# Mutations in a minibinder designed against nitrogen regulation protein NR(II)

The target is nitrogen regulation protein NR(II) from Enterobacterales.

Target sequence: MATGTQPDAGQILNSLINSILLVDDELAVHYANPAAQQLLAQSARKLFGTPLPELLSYFSLNIGLMRESLEAGQGFTDNEVTLVIDGRSHILSLTAQRLPDNFILLEMARWITSAA

Starting binder sequence: SDRSELAAAILERIAYGLGEENGVSEEDTEELVRFLEERRDSLSFAESLREIIDWIAALVAERNQ

Modelled complex:
Amino acid sequence: MATGTQPDAGQILNSLINSILLVDDELAVHYANPAAQQLLAQSARKLFGTPLPELLSYFSLNIGLMRESLEAGQGFTDNEVTLVIDGRSHILSLTAQRLPDNFILLEMARWITSAA
Amino acid sequence: SDRSELAAAILERIAYGLGEENGVSEEDTEELVRFLEERRDSLSFAESLREIIDWIAALVAERNQ
């Protein structure tokens, strides 16, 4: 597995199909790719400026722990984040990375785990 | 730095994504990306993001005249 900051082909492909959100410290949305707009069932226009938790009926992300990791200069990963949108439950893997000017890059990948 | 390279890659991806979503030609989006690259050391991340949004909005407004 490559170490370093340059994305490899696997990371690039995941970014193309994953939900990508750019948020500020208040988790207000500044950018959402098409996959994220589909996941959140909202257009980019309606998403802009809205705190992410306000868009969801339920969001299991431990925001405090995420912020602690990012403030420590680390990335954050939670492999089993649950969110509910329009009565539908999604179980996702979430990564967060600090960007300049206090922006946070959120990337969510679908890991559909049935209760079977 | 490593975060600077990631930030630049994210801005480029956002520029192309927004251009495509708004029917902006690839040539015009490439011009925006070159503009940002030339000013990478003088524009903050927040300023670059605002430039992308304003640039795309201006192109869309011209098309709708």
């Amino acid at each position: 597995m490559a170490t370093g900051t340059q994305p490899d082909a696997g990371q690039i492909l995941n970014s193309l199909i994953n939900s990508i959100l750019l948020v500020d410290d208040e988790l207000a949305v500044h950018y959402a790719n098409p996959a994220a707009q589909q996941l959140l069932a909202q257009s980019a226009r309606k998403l802009f400026g809205t705190p992410l938790p306000e868009l969801l009926s339920y969001f299991s992300l431990n925001i405090g722990l995420m912020r602690e990791s990012l403030e420590a200069g680390q990335g954050f990963t939670d492999n089993e984040v649950t969110l509910v949108i329009d009565g539908r439950s999604h179980i996702l893997s979430l990564t967060a990375q600090r960007l300049p000017d206090n922006f946070i890059l959120l990337e969510m990948a679908r890991w559909i785990t049935s209760a079977a | 730095s490593d975060r600077s390279e990631l930030a630049a890659a994210i801005l480029e991806r956002i520029a192309y994504g927004l251009g495509e979503e708004n029917g902006v030609s690839e040539e015009d989006t490439e011009e925006l990306v070159r503009f940002l690259e030339e000013r990478r050391d003088s524009l903050s991340f927040a300023e670059s993001l605002r430039e992308i949004i304003d640039w795309i909005a201006a192109l869309v407004a011209e098309r709708n005249q």

All structures and binding outcomes described here are computational predictions, and none has been tested by experiment.

## Round 1: R13H

R13H is expected to help. In the starting design, R13 on the binder's first helix lies against I20 in a target strand. Histidine instead rests on the target's Y31 and hydrogen bonds to it, while binder E21 loses touch with target P34. A compact, polar ring may suit the neighbouring tyrosine better than a long, flexible arginine does. This variant becomes the parent sequence.

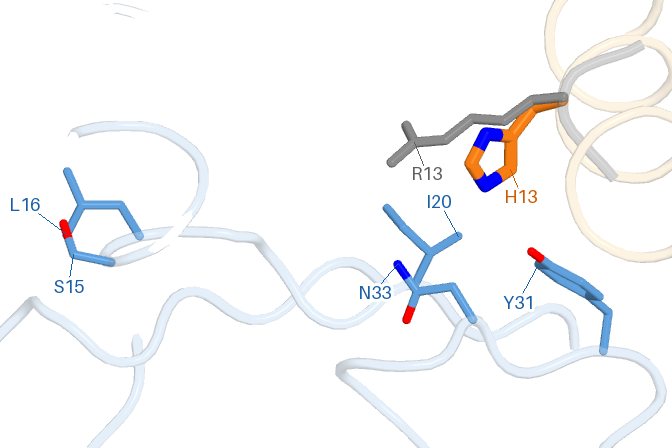
R13H near target I20, Y31 and N33, with the old side chain in gray, the new one in orange and target residues in blue. These views use one predicted model apiece and draw its polar contacts as dashes; the description keeps to bonds found in a majority of the models.

## Round 2: A7K, S44Q and A46N

With A7K, S44Q and A46N together, computed binding goes down sharply. In the parent, A7 in helix 1 sits against target P100. S44, in the loop before helix 3, hydrogen bonds to target D101, as does the backbone of A46. The variant cannot be placed reliably on the target. Larger side chains may crowd the P100–D101 region, but their effects cannot be separated. The parent sequence is kept.

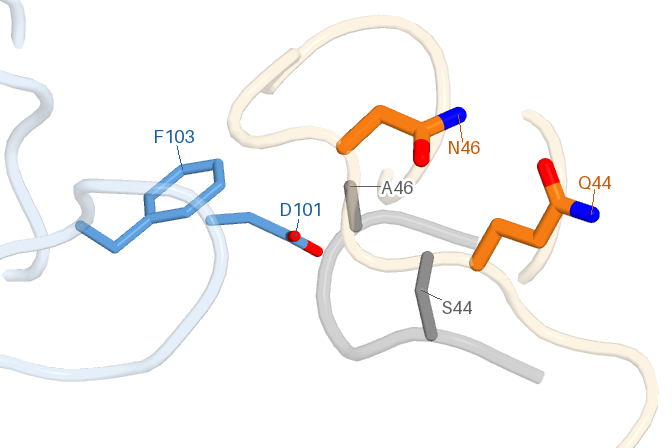
A46N and S44Q near target D101 and F103, with the variant overlaid on the parent's pose.

## Round 3: I14K

I14K is expected to hurt badly and is discarded. I14 in helix 1 makes a nonpolar contact with target Y31, and with lysine there the prediction finds no dependable binding mode. The likely cause is the cost of bringing a charged group onto a hydrophobic part of the target's sheet.

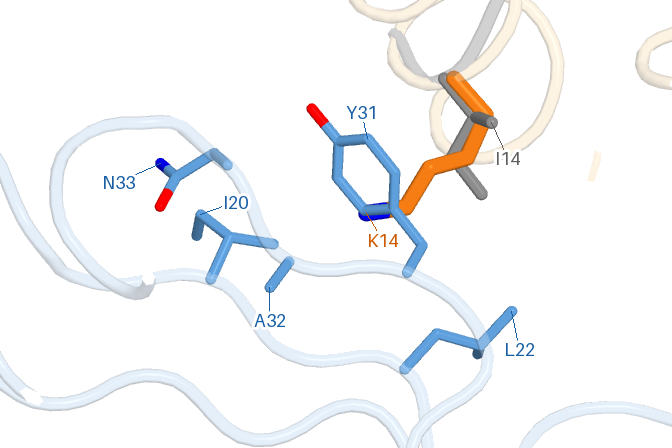
I14K, overlaid on the parent's pose, near target I20, L22 and Y31.

## Round 4: R3E, I10T and I14V

Computed binding goes up with R3E, I10T and I14V, all in helix 1. R3 has no stable partner in the parent, whereas E3 forms a salt bridge with target R98 and lies along L99 and P100. Position 10 shifts from target L105 to L99, and V14 preserves the contact with target Y31. Binder S44 gives up its hydrogen bond to target D101. The new charge pair is an attractive explanation, although the smaller side chains at 10 and 14 may also let the helix settle. All three mutations are carried forward.

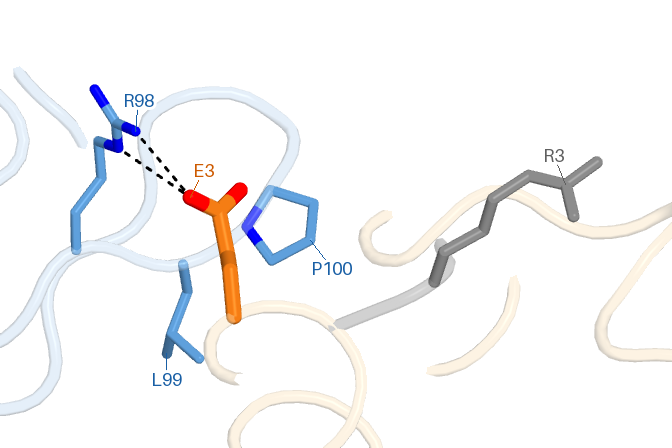
R3E beside target R98, L99 and P100, with the previous binder overlaid on the new pose.

## Round 5: L49M

L49M is expected to hurt. From helix 3, L49 touches the target strand residues L22, H30 and F103, and of these methionine retains only L22. Branched leucine seems to fill this site more fully than a linear side chain. The parent sequence keeps L49.

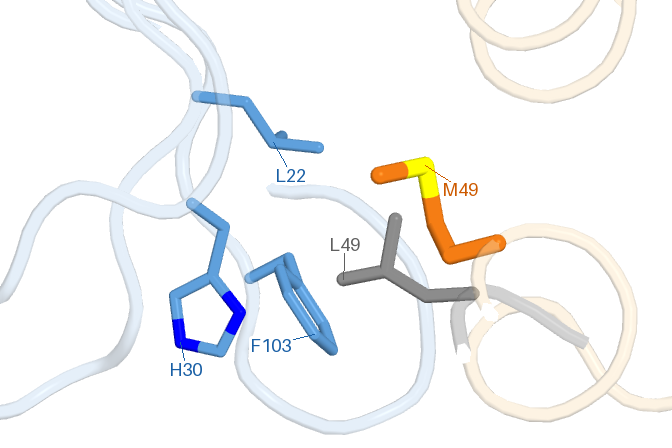
L49M among target L22, H30 and F103.

## Round 6: E3D and E21D

When E3D and E21D are combined, computed binding goes down. D3 keeps neither the salt bridge to target R98 nor the contacts with L99 and P100. Farther along helix 1, E21 hydrogen bonds to Q37 in a target helix, whereas D21 only grazes P34 and Q37. Both mutations preserve charge while removing a methylene group, which suggests that reach matters at one or both sites. Neither is retained.

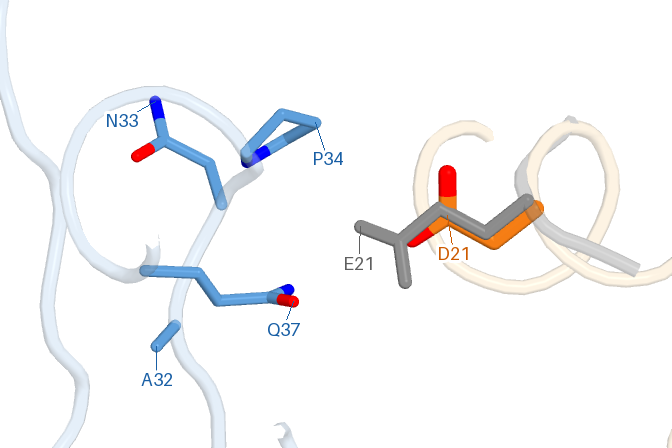
E21D near target N33, P34 and Q37.

## Round 7: A46K and I53Y

A46K and I53Y, both in helix 3, are together expected to help. K46 preserves the backbone hydrogen bond and side-chain contact with target D101, and extends to F103. I53 scarcely reaches F48 in a target loop, but Y53 rests against it and hydrogen bonds to the backbone of target H30. Both larger side chains plausibly add contact area, and lysine may also complement the acidic D101. The gain belongs to the pair, and this variant becomes the parent sequence.

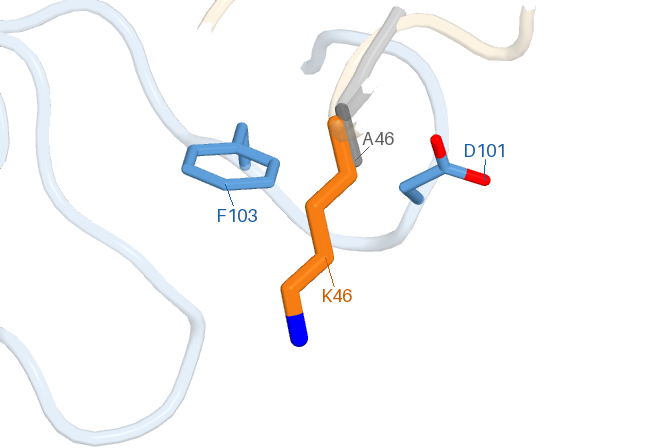
A46K beside target D101 and F103.

## Round 8: K46Y

K46Y leaves computed binding essentially unchanged. Tyrosine loses the side-chain contact with target D101 but keeps the backbone hydrogen bond to it and still leans on F103. A positive charge at binder position 46 therefore appears unnecessary. K46 stays in the parent sequence.

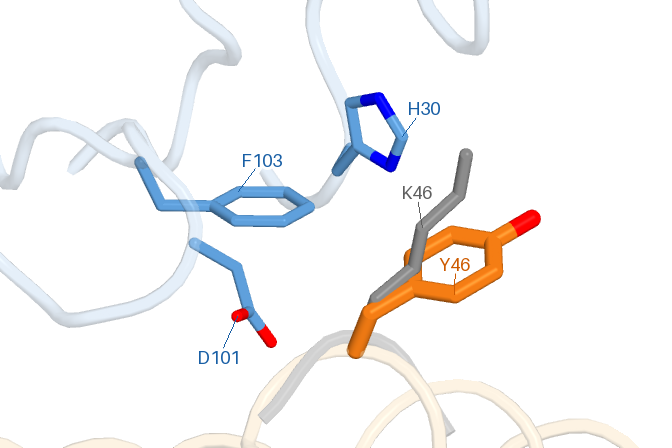
K46Y near target H30, D101 and F103.

## Round 9: F45H, K46F and Y53K

Computed binding goes down steeply with F45H, K46F and Y53K. In the parent, F45 in helix 3 nestles among target L22, L99, P100 and F103, with its backbone hydrogen bonded to D101. The variant has no well-defined position on the target. A smaller, more polar histidine probably fits this hydrophobic patch poorly, and lysine cannot reproduce the aromatic contact of Y53 with target F48. Phenylalanine at 46 is less suspect, since tyrosine is tolerated there. The variant is dropped.

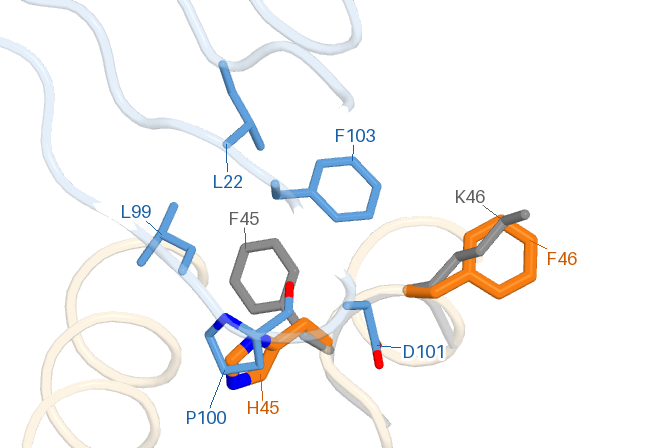
F45H and K46F, overlaid on the parent's pose, near target L22, L99, P100, D101 and F103.

## Round 10: L6A, F45K and K46N

The combination of L6A, F45K and K46N is expected to hurt severely. L6 in helix 1 covers target Q97, L99 and L105, beside the patch occupied by binder F45. Alanine would leave much of that surface bare, and K45 would bring a charge among nonpolar residues, while N46 shortens the side chain that reaches target F103. No trustworthy complex is predicted, so these explanations rest on the parent's contacts. The parent sequence stands.

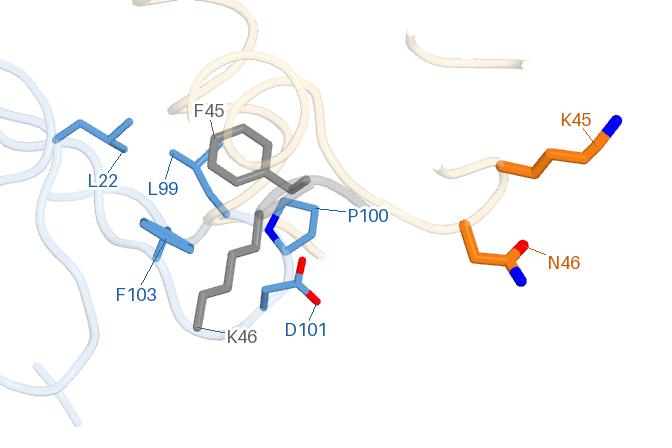
F45K and K46N near target L22, L99, P100, D101 and F103, with the variant overlaid on the parent's pose.

## Round 11: E3R, H13F and Y53E

With E3R, H13F and Y53E, computed binding goes down. R3 replaces the salt bridge to target R98 with a close approach of like charges. E53 still touches target F48 but loses the hydrogen bond to the H30 backbone. H13, which lies against target I20 in this parent, gives way to a phenylalanine that also reaches Y31 and N33. Repulsion at position 3 may outweigh that broader contact, although no single effect is isolated. None of these mutations is kept.

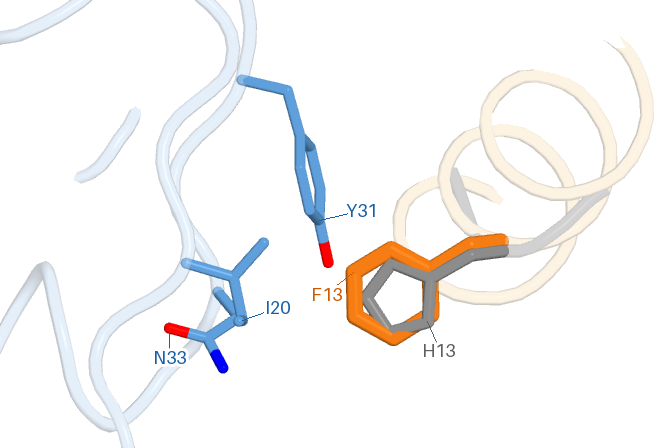
H13F near target I20, Y31 and N33.

## Round 12: Y53F

Y53F is expected to make little difference. Removing the hydroxyl eliminates the hydrogen bond to the backbone of target H30, and the remaining ring only brushes H30 and F48. That hydrogen bond thus seems to contribute little by itself. The parent sequence retains Y53.

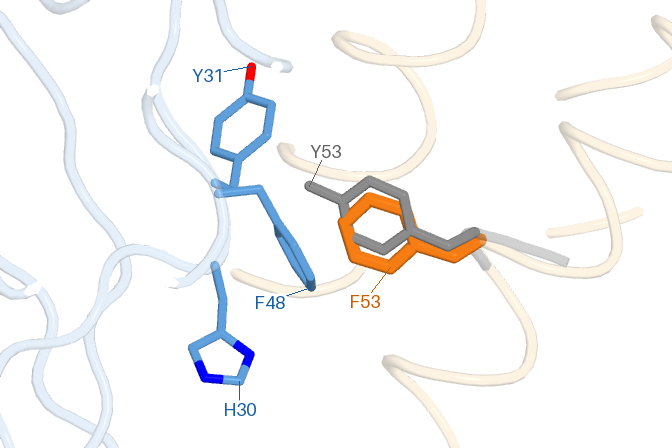
Y53F near target H30, Y31 and F48.

## Round 13: V14W and K46E

A large drop in computed binding follows V14W and K46E. In the parent, V14 meets target Y31 and K46 lies against target D101 and F103, but the variant's placement is uncertain. Tryptophan may be too bulky for a site that accepts valine and isoleucine, and glutamate may be repelled by D101. Either could account for the loss, and both are discarded.

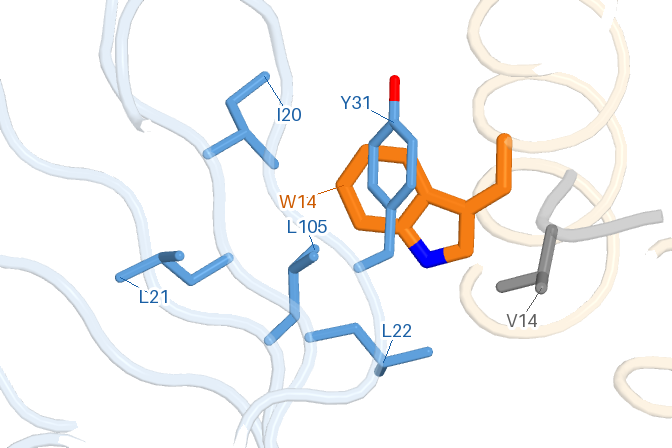
V14W, overlaid on the parent's pose, near target I20, L22, Y31 and L105.

## Round 14: K46R

Computed binding holds steady with K46R. Like tyrosine, arginine maintains the backbone hydrogen bond to target D101 and the contact with F103, while losing the side-chain contact with D101. Binder position 46 appears to accept several large residues that can reach F103. The parent sequence is unchanged.

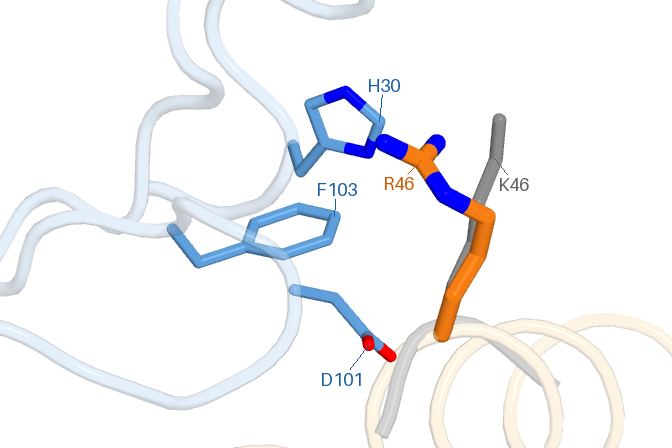
K46R near target H30, D101 and F103.

## Round 15: A7Y and E21R

A7Y with E21R is expected to hurt greatly. Y7 still touches target P100, but nearby binder E3 loses its salt bridge to target R98 and its contact with L99. R21 moves to target A44, abandoning the P34 contact and Q37 hydrogen bond made by E21. Binder H13 gains a hydrogen bond to target Y31, which is not enough to compensate. The bulky tyrosine may displace the start of helix 1, though the arginine could also contribute. The variant is set aside.

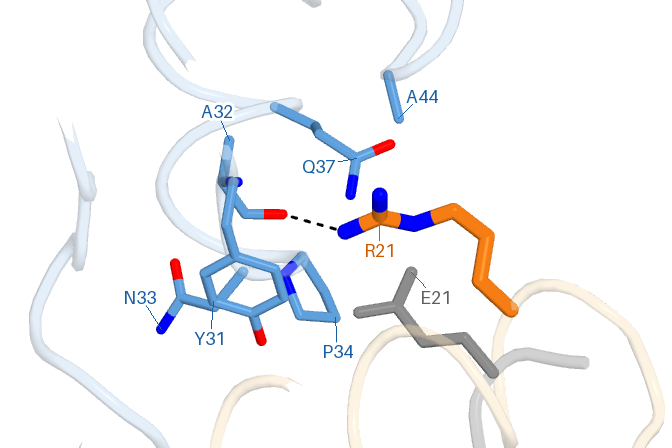
E21R near target P34, Q37 and A44.

## Round 16: L18F, E21Q and S44M

L18F, E21Q and S44M together send computed binding far down. In the parent, L18 in helix 1 rests on target Y31, E21 engages target P34 and Q37, and S44 lies just within reach of target D101. The variant does not settle into a credible complex. Phenylalanine could crowd Y31, or methionine could disturb the loop leading into binder F45, but the contacts do not identify a cause. The parent sequence remains in place.

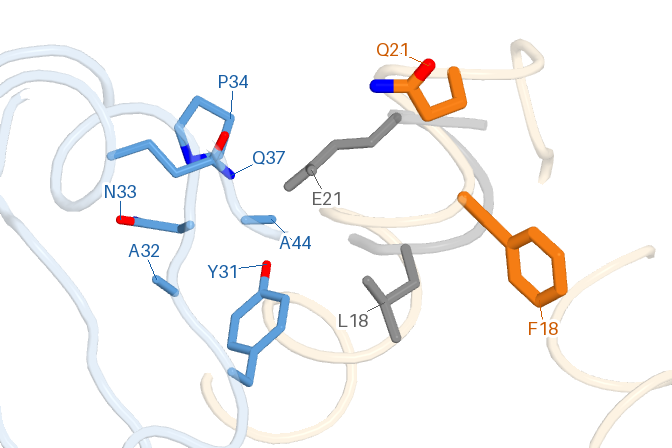
E21Q and L18F near target Y31, P34 and Q37, with the variant overlaid on the parent's pose.

## Round 17: E21T

E21T is expected neither to help nor to hurt. Threonine makes no lasting contact with the target, so the interactions of E21 with target P34 and Q37 appear dispensable. This points toward E3D as the more costly mutation in round 6, although aspartate at 21 is not tested alone. E21 is retained.

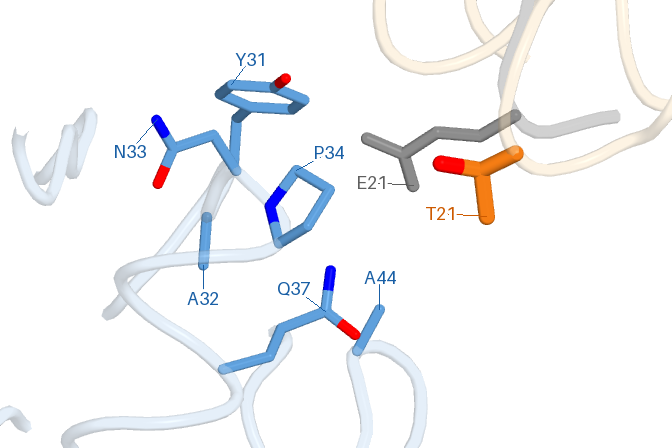
E21T near target N33, P34 and Q37.

## Round 18: L49M

In the current parent, L49M leaves computed binding about level. As in round 5, methionine keeps target L22 and loses H30 and F103, so its own contacts do not explain the milder result. The parent now carries K46 and Y53, which touch F103 and H30 respectively and may cushion the loss. Leucine stays at position 49.

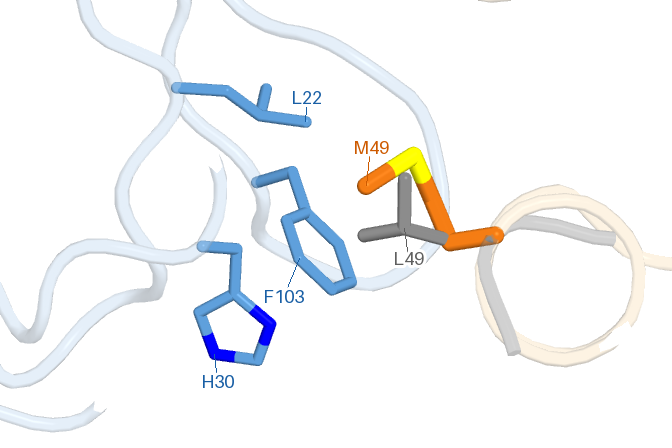
L49M in the current parent, near target L22, H30 and F103.

## Round 19: G17S

G17S produces no appreciable change in computed binding. G17 in helix 1 makes only glancing contact with target Y31. Serine sits against that tyrosine and hydrogen bonds to it, and binder H13 gains a hydrogen bond to it as well. These polar interactions may merely replace bonds to water, giving no net benefit. The mutation is not carried forward.

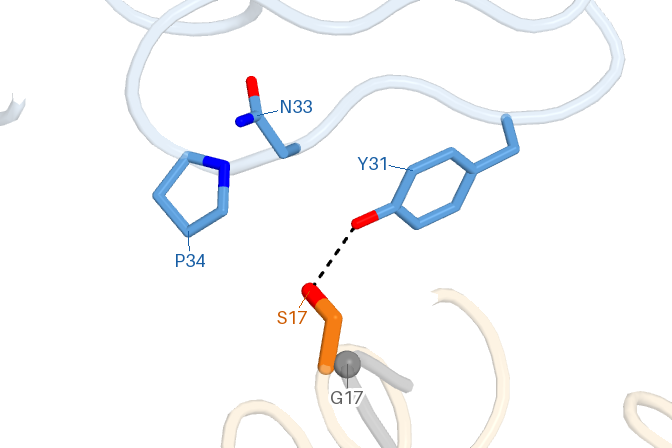
G17S near target Y31, N33 and P34.

## Final design and interface preferences

The best design is the one from round 7, which carries R3E, I10T, R13H, I14V, A46K and I53Y. Its interface is modelled with confidence, and its computed binding is far above that of the starting design.

Final binder sequence: SDESELAAATLEHVAYGLGEENGVSEEDTEELVRFLEERRDSLSFKESLREIYDWIAALVAERNQ

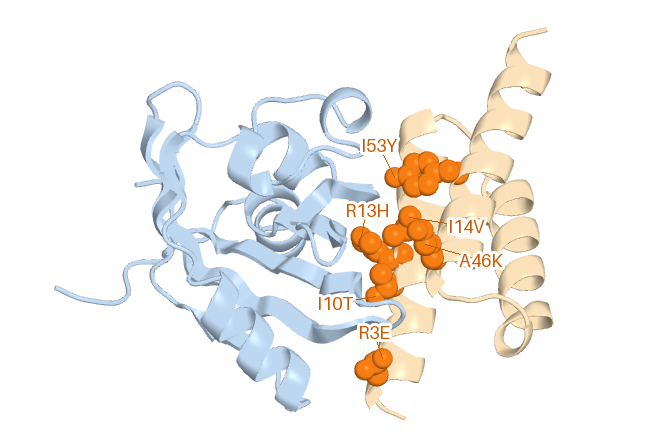
The final complex, with the target in pale blue, the binder in pale orange and side chains that differ from the start as orange spheres.

The predictions favor a binder that covers the target's largely hydrophobic sheet with helices 1 and 3. Binder F45 sits among target L22, L99, P100 and F103, flanked by the nonpolar L6 and L49. The backbones of binder residues 45 and 46 hydrogen bond to target D101. Lysine, arginine and tyrosine all serve at 46, and an aromatic residue suits 53, near target F48.

Along helix 1, the favored pattern is glutamate at 3 to pair with target R98, a small alanine at 7 against P100, threonine at 10 against L99, and histidine at 13 near I20 and Y31. Modest aliphatic residues at 14 and 18 meet target Y31. Hydrogen bonds from the side chains at binder positions 17, 21 and 53 add little to computed binding.

The clearest thing to avoid is lysine at binder position 14. On the weaker evidence of combined mutations, the predictions also disfavor polar or charged residues at 45, a shortened side chain at 6, aspartate or arginine at 3, bulk at 7 or 14, and glutamate at 46 beside the target's D101.